The starting design is a 64-residue minibinder that lies against the bacterial broad specificity phosphatase PhoE, mainly through its third and fourth strands and nearby loops.

Target sequence: MTWCAYLTHPEVLIDQDVPVPEWGLSETGRERATKATFLPFAKDIRQVISSAERKALETAQVFAGRLGVFQRALPFLHENDRSATGFLPPEEFEQTADLFFAEPHTSARGWERAIDAQDRIVNGVKSALRHIPEADPVLFVGHGAVGTLLMCHLMATPISRHHDQRRGGSWYRFEKSWLMTQAGRNLAWTDL

Starting design: MEELIKKLIKEVEEKGSVKFKFNEPNAKGEIVKEKDTTDDYTAYKILIKDGDFDYFQVIWVKKQ

Computed backbone of the complex, before any changes:
Amino acid sequence: MTWCAYLTHPEVLIDQDVPVPEWGLSETGRERATKATFLPFAKDIRQVISSAERKALETAQVFAGRLGVFQRALPFLHENDRSATGFLPPEEFEQTADLFFAEPHTSARGWERAIDAQDRIVNGVKSALRHIPEADPVLFVGHGAVGTLLMCHLMATPISRHHDQRRGGSWYRFEKSWLMTQAGRNLAWTDL
Amino acid sequence: MEELIKKLIKEVEEKGSVKFKFNEPNAKGEIVKEKDTTDDYTAYKILIKDGDFDYFQVIWVKKQ
Repeated sequence: MTWCAYLTHPEVLIDQDVPVPEWGLSETGRERATKATFLPFAKDIRQVISSAERKALETAQVFAGRLGVFQRALPFLHENDRSATGFLPPEEFEQTADLFFAEPHTSARGWERAIDAQDRIVNGVKSALRHIPEADPVLFVGHGAVGTLLMCHLMATPISRHHDQRRGGSWYRFEKSWLMTQAGRNLAWTDL
Repeated sequence: MEELIKKLIKEVEEKGSVKFKFNEPNAKGEIVKEKDTTDDYTAYKILIKDGDFDYFQVIWVKKQ
């Protein structure tokens, strides 16, 4: 029927005195989000929906504020849960993320399985749309890993890290009907 | 660019990676220089863990 966009939050302000969940957008991230509100697709958005994480809320607020539309937060749109591990050095983190995507039915080091995270984000987006006029274009604001998992579903392809974004602050557009169909499609992240 | 990130990038350019800490003992981070993404930009990965919460970010910084 009509379309959605999925957009990941850009750069956050890293603050040594504030817990990670409370970080909002950095000045750079806010500038990139603000610039994105001038993209051709943005003027048609009628609904803005985000995860409940502070960084996604602030990104959504930039769009909703400029467009004069309301925003809503849905907690189940959160990033994949990696809480099972402590700090991992970069090489070890990347190996774990590779396994997460490569073996979607396996819990990589106790992380949420990619297949479970995919099911959660797909059903979360469907549930959000259930109460929105079919003709209203919707902006979803969220996170890279679940955003890539959603993309794989929309393209009807196996879960793969090959489809990951290059950096935070990226987006793609899709038709609402693609959530329910099984046809192959091409999607790619666009940098903000 | 935030002053913390500027300081960390300077150090990363000398060392390849830099570990950093937050208010003791709650959070740890590491920043790593990655390959150039274009002729004009260098990518850096930032990994942070704060108890059960984590953050991962790739930033692009214009070359000088």

Binder Phe22 and Ile48 meet a largely nonpolar patch around target Ile14 and Trp23, while binder Glu30, Leu47 and Phe56 cover a second patch formed by target Phe87, Pro90 and Phe93. Every structure and binding effect described here is computed, and none has been measured. Mutations always refer to the binder, and each step is compared with the running best, initially the starting design.

The first step is Phe22Tyr, at a loop residue that contacts target Ile14, Asp15, Gln16 and Trp23. Predicted affinity falls sharply, and the variant has no reliable placement on the target. The added hydroxyl may lack room or a hydrogen-bond partner in this site.

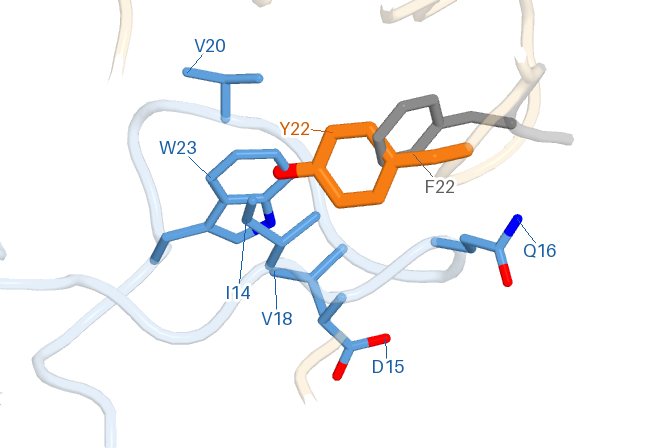
Phe22Tyr overlaid on the earlier pose near target Ile14, Gln16 and Trp23, with the old side chain gray, the new one orange and target residues blue. Here and below, any dashes link polar atoms that lie close in one sampled model; the discussion ignores those that don't recur across predictions.

Step 2 combines Glu30Met + Leu47Ile + Gln57Leu. Glu30 rests on target Phe87 and Pro90, Leu47 rests on Pro90 and Phe93, and Gln57 touches Glu11 and hydrogen-bonds to the Val12 backbone. The variant comes out far behind in the prediction, with its binding mode uncertain. Leucine cannot make a side-chain hydrogen bond, which may matter at position 57, but the three effects cannot be separated.

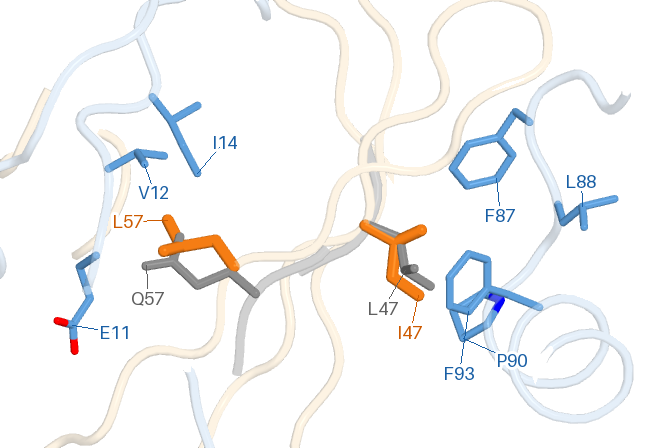
Gln57Leu and Leu47Ile overlaid on the earlier pose near target Glu11, Val12, Pro90 and Phe93.

In Asn23Phe + Ile46Val + Gln57Phe, the original residues supply, respectively, a hydrogen bond to target Asp17, packing against Ile14 and the bond to the Val12 backbone. The set is predicted to destabilize the complex severely, and no dependable pose emerges. Replacing two amides with aromatic rings could strand their polar partners, although the shorter residue at 46 may also contribute.

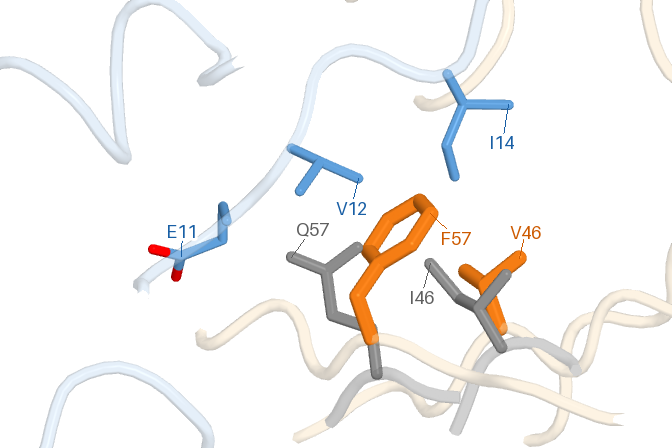
Gln57Phe and Ile46Val overlaid on the earlier pose near target Glu11, Val12 and Ile14.

Asp54Asn neutralizes a fourth-strand residue that forms a salt bridge with target Arg82. Predicted affinity rises, and this variant becomes the running best. Asn54 still lies against Arg82, makes a backbone hydrogen bond with it and also bonds to target Thr85. Binder Phe56 gains contact with Arg82, while binder Lys49 loses its bond to that residue's backbone. An amide both donates and accepts hydrogen bonds and costs less to bury than a carboxylate, which may outweigh the lost ion pair.

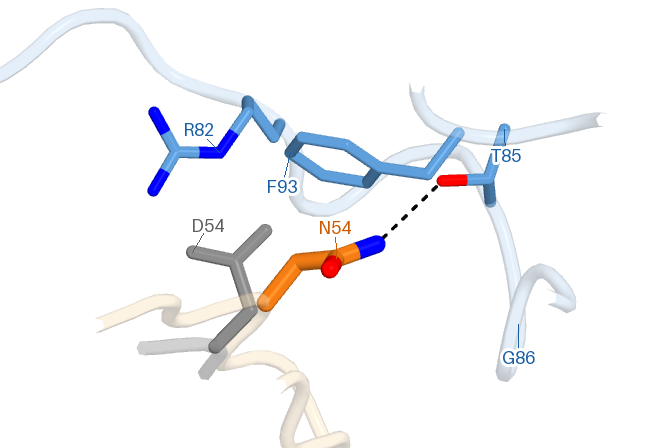
Asp54Asn beside target Arg82, Thr85 and Gly86.

Step 5, Leu4Tyr, enlarges a first-helix residue that touches target Gln16. The variant is predicted to bind more weakly. Tyr4 adds a hydrogen bond to Gln16, but binder Glu2 loses contact with target Leu13 and sits near the like charge of target Glu27. That shift may cost more than the new bond provides.

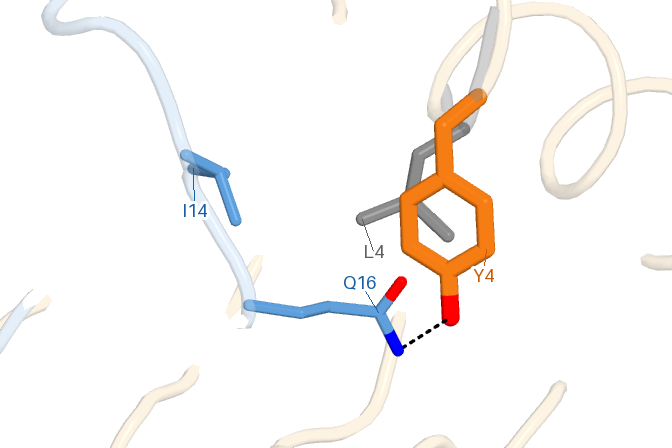
Leu4Tyr beside target Ile14 and Gln16.

Next comes Lys49Asp + Phe53Met + Tyr55Phe. Lys49 bonds to the backbone of target Thr85 and lies on Gly86 and Phe87, Phe53 covers target Val20 and Pro21, and Tyr55 contacts target His9, Val12, Val20 and Lys55. The combination comes out ahead in the prediction and is carried forward.

Asp49 and Met53 keep the packing partners of their predecessors, though the bond from 49 to Thr85 is gone, and Phe55 exchanges target Val20 for Trp23. Binder Asn54 trades its Thr85 bond for new ones to Arg82 and the Gly86 backbone, while binder Asp50 loses a bond to the Val20 backbone. Removing a positive charge near target Arg82 could help, as could dropping the hydroxyl at 55, but neither is tested alone.

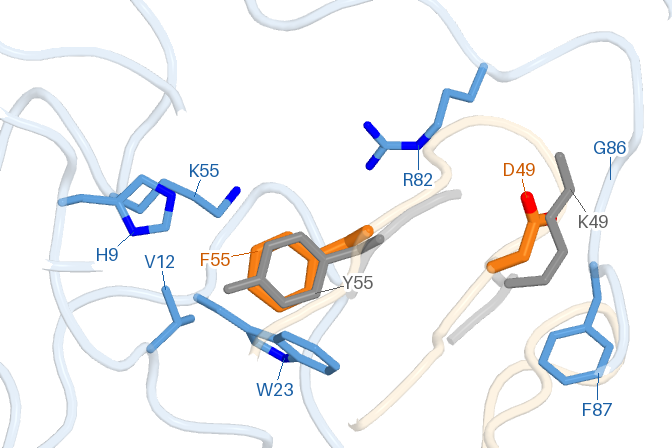
Tyr55Phe and Lys49Asp among target His9, Val12, Trp23, Gly86 and Phe87.

Trp60Asp replaces a fourth-strand ring that rests on target Arg166, Arg167 and Asp191. A large fall in predicted affinity follows, and the pose becomes uncertain. Aspartate could in principle pair with arginine, but it probably cannot replace the broad face of the indole, and target Asp191 may repel it.

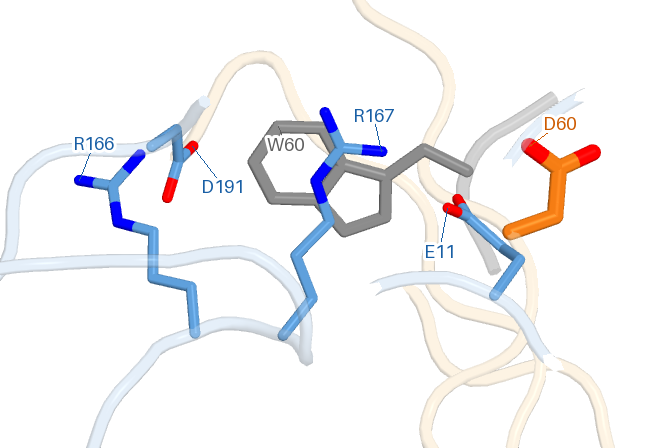
Trp60Asp near target Arg166, Arg167 and Asp191.

Step 8 is Gln57Tyr, where the glutamine touches target Val12 and bonds to its backbone. The variant is predicted to bind far more weakly and cannot be placed with confidence. Tyrosine can form hydrogen bonds, but its rigid ring probably cannot reproduce the geometry of the amide. This reading also fits the earlier sets containing leucine or phenylalanine here.

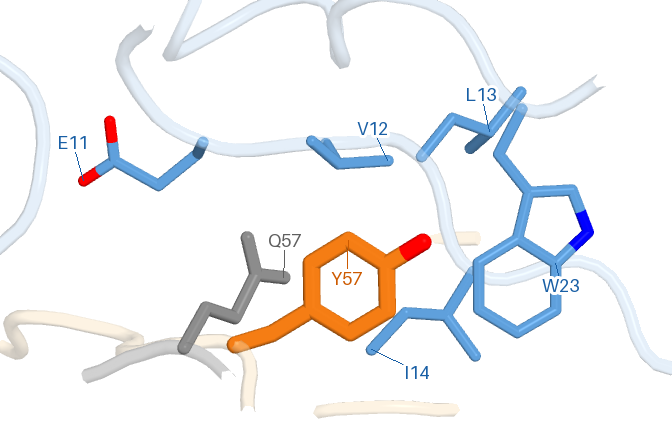
Gln57Tyr overlaid on the earlier pose near target Glu11, Val12 and Leu13.

Asp50Tyr alters a loop residue lying against target Val20. It is predicted to destabilize the complex strongly. Tyr50 reaches both Val20 and Pro21, and binder Asp49 gains a bond to the target Phe87 backbone, while binder Phe55 loses target His9. These contacts do not explain so large an effect, though the loop may need a small polar residue to hold its shape.

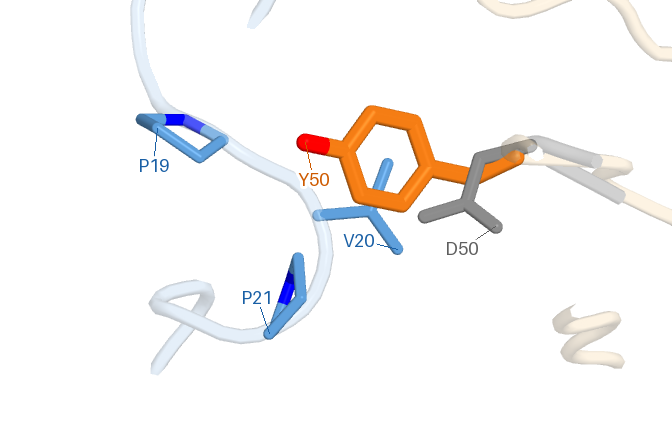
Asp50Tyr beside target Pro19, Val20 and Pro21.

With Glu30Tyr, an aromatic ring replaces the second-strand glutamate on target Phe87 and Pro90. The design comes out well behind in the prediction, by a large margin. Tyr30 keeps both partners and binder Asp49 gains a bond to the Phe87 backbone, so the contacts leave the loss unexplained.

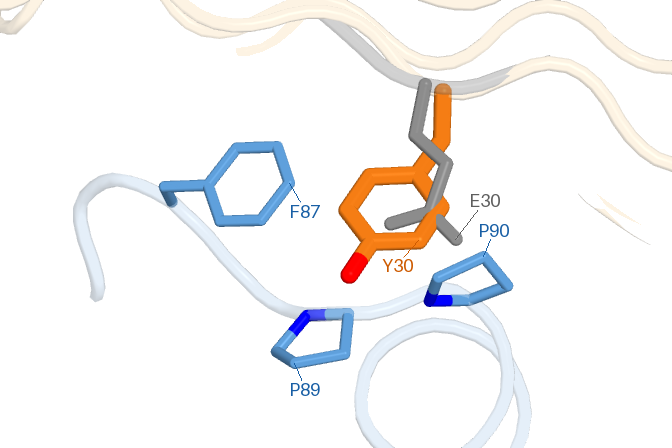
Glu30Tyr beside target Phe87, Pro89 and Pro90.

Step 11 changes the third strand with Ile46Leu + Ile48Ala + Asp49Ser. Both isoleucines contact target Ile14, Ile48 also meets Trp23, and Asp49 lies on Gly86 and Phe87. Predicted affinity falls. Leu46 retains Ile14, Ala48 reaches only Trp23, and Ser49 gives up Gly86 but bonds to the Phe87 backbone. Small packing gains appear elsewhere, while binder Asn54 loses a bond to Arg82 and binder Phe55 loses His9. Alanine may leave too much empty space, but no single mutation can be blamed.

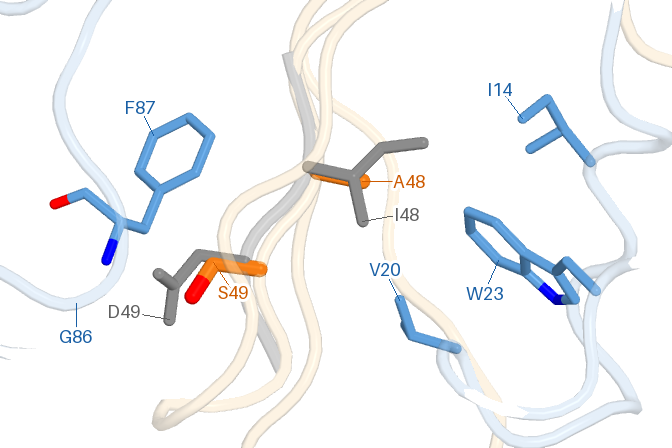
Asp49Ser and Ile48Ala near target Ile14, Trp23, Gly86 and Phe87.

Phe22Tyr is then applied to the current running best, where the ring still contacts target Ile14, Asp15, Gln16 and Trp23. Once more the variant is predicted to bind much more weakly, without a trustworthy pose. The same result in two backgrounds suggests that the site itself disfavors the hydroxyl.

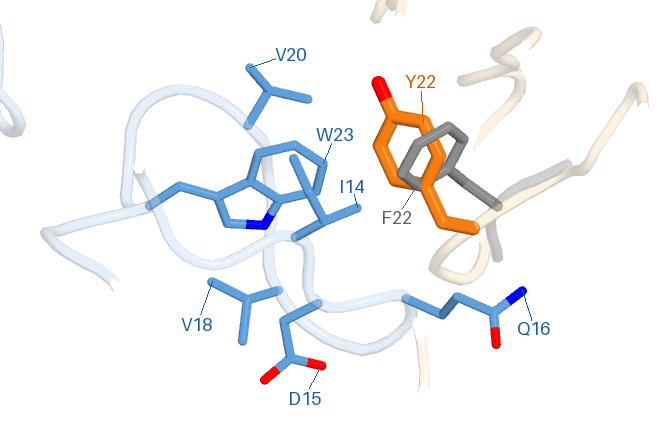
Phe22Tyr near target Ile14, Asp15, Gln16 and Trp23.

Asn54Asp restores the starting residue in place of an amide that bonds to target Arg82 and the Gly86 backbone. Predicted affinity drops steeply, and the pose is no longer well defined. A carboxylate cannot donate a hydrogen bond to a backbone carbonyl. Because the starting design did accommodate Asp54, the change from Lys49 to Asp49 may add to the penalty by bringing two binder acids together.

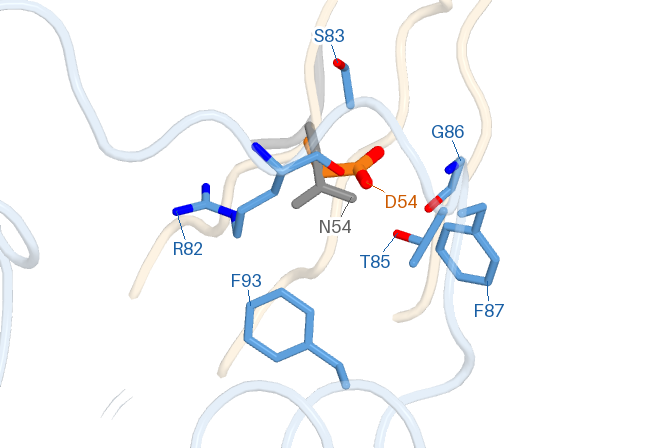
Asn54Asp overlaid on the earlier pose near target Arg82, Thr85 and Gly86.

Step 14, Asp50Leu, places an aliphatic side chain at the loop position touching target Val20. It comes out far behind in the prediction, with no convincing binding mode. Taken with the tyrosine result, this suggests that aspartate serves a polar or structural role that hydrophobic bulk cannot fill.

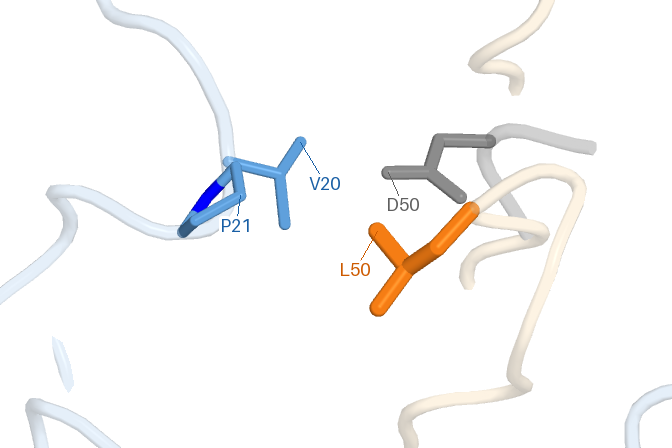
Asp50Leu beside target Val20 and Pro21.

Leu47Gln introduces an amide where leucine covers target Pro90 and Phe93. The mutation is predicted to destabilize the complex greatly. Gln47 touches the same pair, and binder Phe55 loses target His9. The likely cost is burying a polar group against rings that offer it no good hydrogen-bond partner.

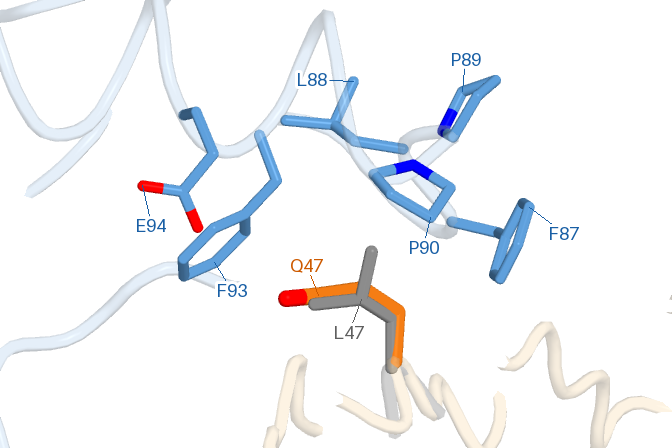
Leu47Gln beside target Phe87, Pro90 and Phe93.

Met53Phe returns the original side chain to the loop position over target Val20 and Pro21. Predicted affinity is essentially unchanged, and Met53 stays. Phe53 covers the same residues, binder Asp50 regains its bond to the Val20 backbone, and binder Asn54 loses its bond to Gly86. Either hydrophobic residue seems adequate, so the gain in step 6 probably came from position 49, position 55 or both.

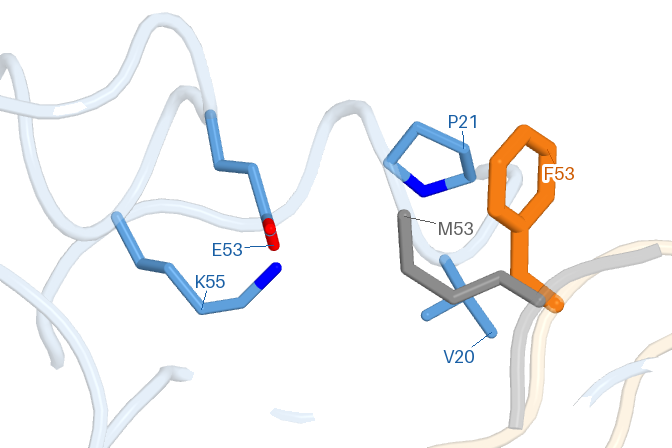
Met53Phe beside target Val20 and Pro21.

Ile48Val trims one carbon from the third-strand residue contacting target Ile14 and Trp23. The variant is predicted to bind more tightly and becomes the running best. Val48 keeps only Trp23, and binder Asp50 recovers its bond to the Val20 backbone. Slightly less bulk may let the neighboring loop settle while preserving a branched side chain, which alanine lacks. Binder Phe55 loses His9 here too, so that contact appears dispensable.

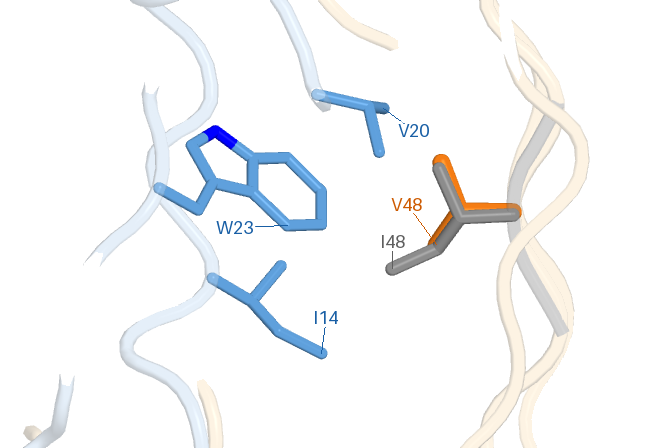
Ile48Val beside target Ile14, Val20 and Trp23.

Step 18 combines Phe22Met + Leu47Glu + Asp52Glu. Phe22 contacts target Ile14, Asp15, Gln16 and Trp23, Leu47 covers Pro90 and Phe93, and Asp52 only grazes Pro21 and Ser83. Predicted affinity falls, so the set is not kept. Met22 retains just Gln16 and Trp23, and Glu52 rests on Pro21. Glu47 leaves Pro90, keeps Phe93, and reaches Phe87 and Leu88, bonding to the latter's backbone. Binder Phe56 and Gln57 also lose packing against target Arg82 and Val12, respectively. Poorer coverage of both nonpolar patches is a plausible cause, though the contributions are not isolated.

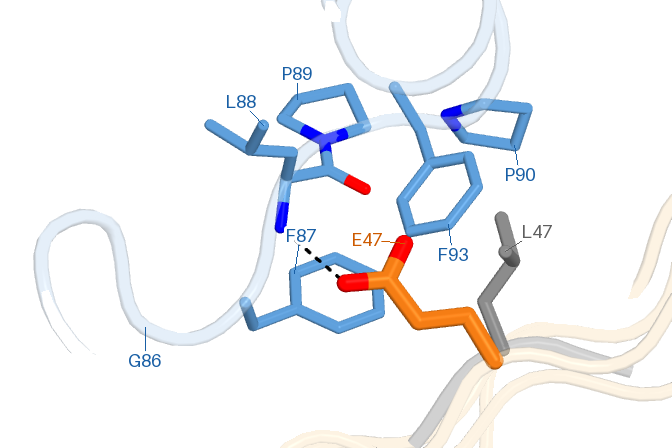
Leu47Glu among target Phe87, Leu88, Pro90 and Phe93.

The best design overall is the one from step 17, carrying Ile48Val + Lys49Asp + Phe53Met + Asp54Asn + Tyr55Phe. It comes out far ahead of the starting design in the prediction, and its modelled interface is confident.

Final design: MEELIKKLIKEVEEKGSVKFKFNEPNAKGEIVKEKDTTDDYTAYKILVDDGDMNFFQVIWVKKQ

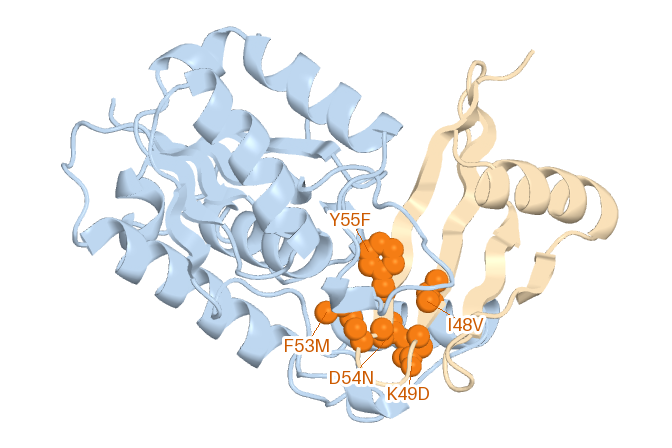
The final complex, with the target pale blue, the binder pale orange and side chains that differ from the start shown as orange spheres.

Against PhoE, the predictions favor closely fitted nonpolar side chains at the main packing sites: Phe22 and the compact Val48 on target Trp23, Leu47 on target Pro90 and Phe93, and Trp60 on target Arg166 and Arg167. Methionine and phenylalanine serve about equally at binder position 53. The favored polar residues are the neutral Asn54 at target Arg82 and Gly86, Gln57 at the target Val12 backbone, and Asp50 beside target Val20. Asp49 and Phe55 belong to the best design, although their separate merits are unresolved.

The predictions disfavor tyrosine at binder positions 4, 22, 30, 50 and 57, leucine at 50, a polar side chain at 47, and aspartate at 54 or 60. An extra hydrogen bond or a larger side chain is no guarantee of higher predicted affinity on this surface, where the single mutations that help are small adjustments of charge and size.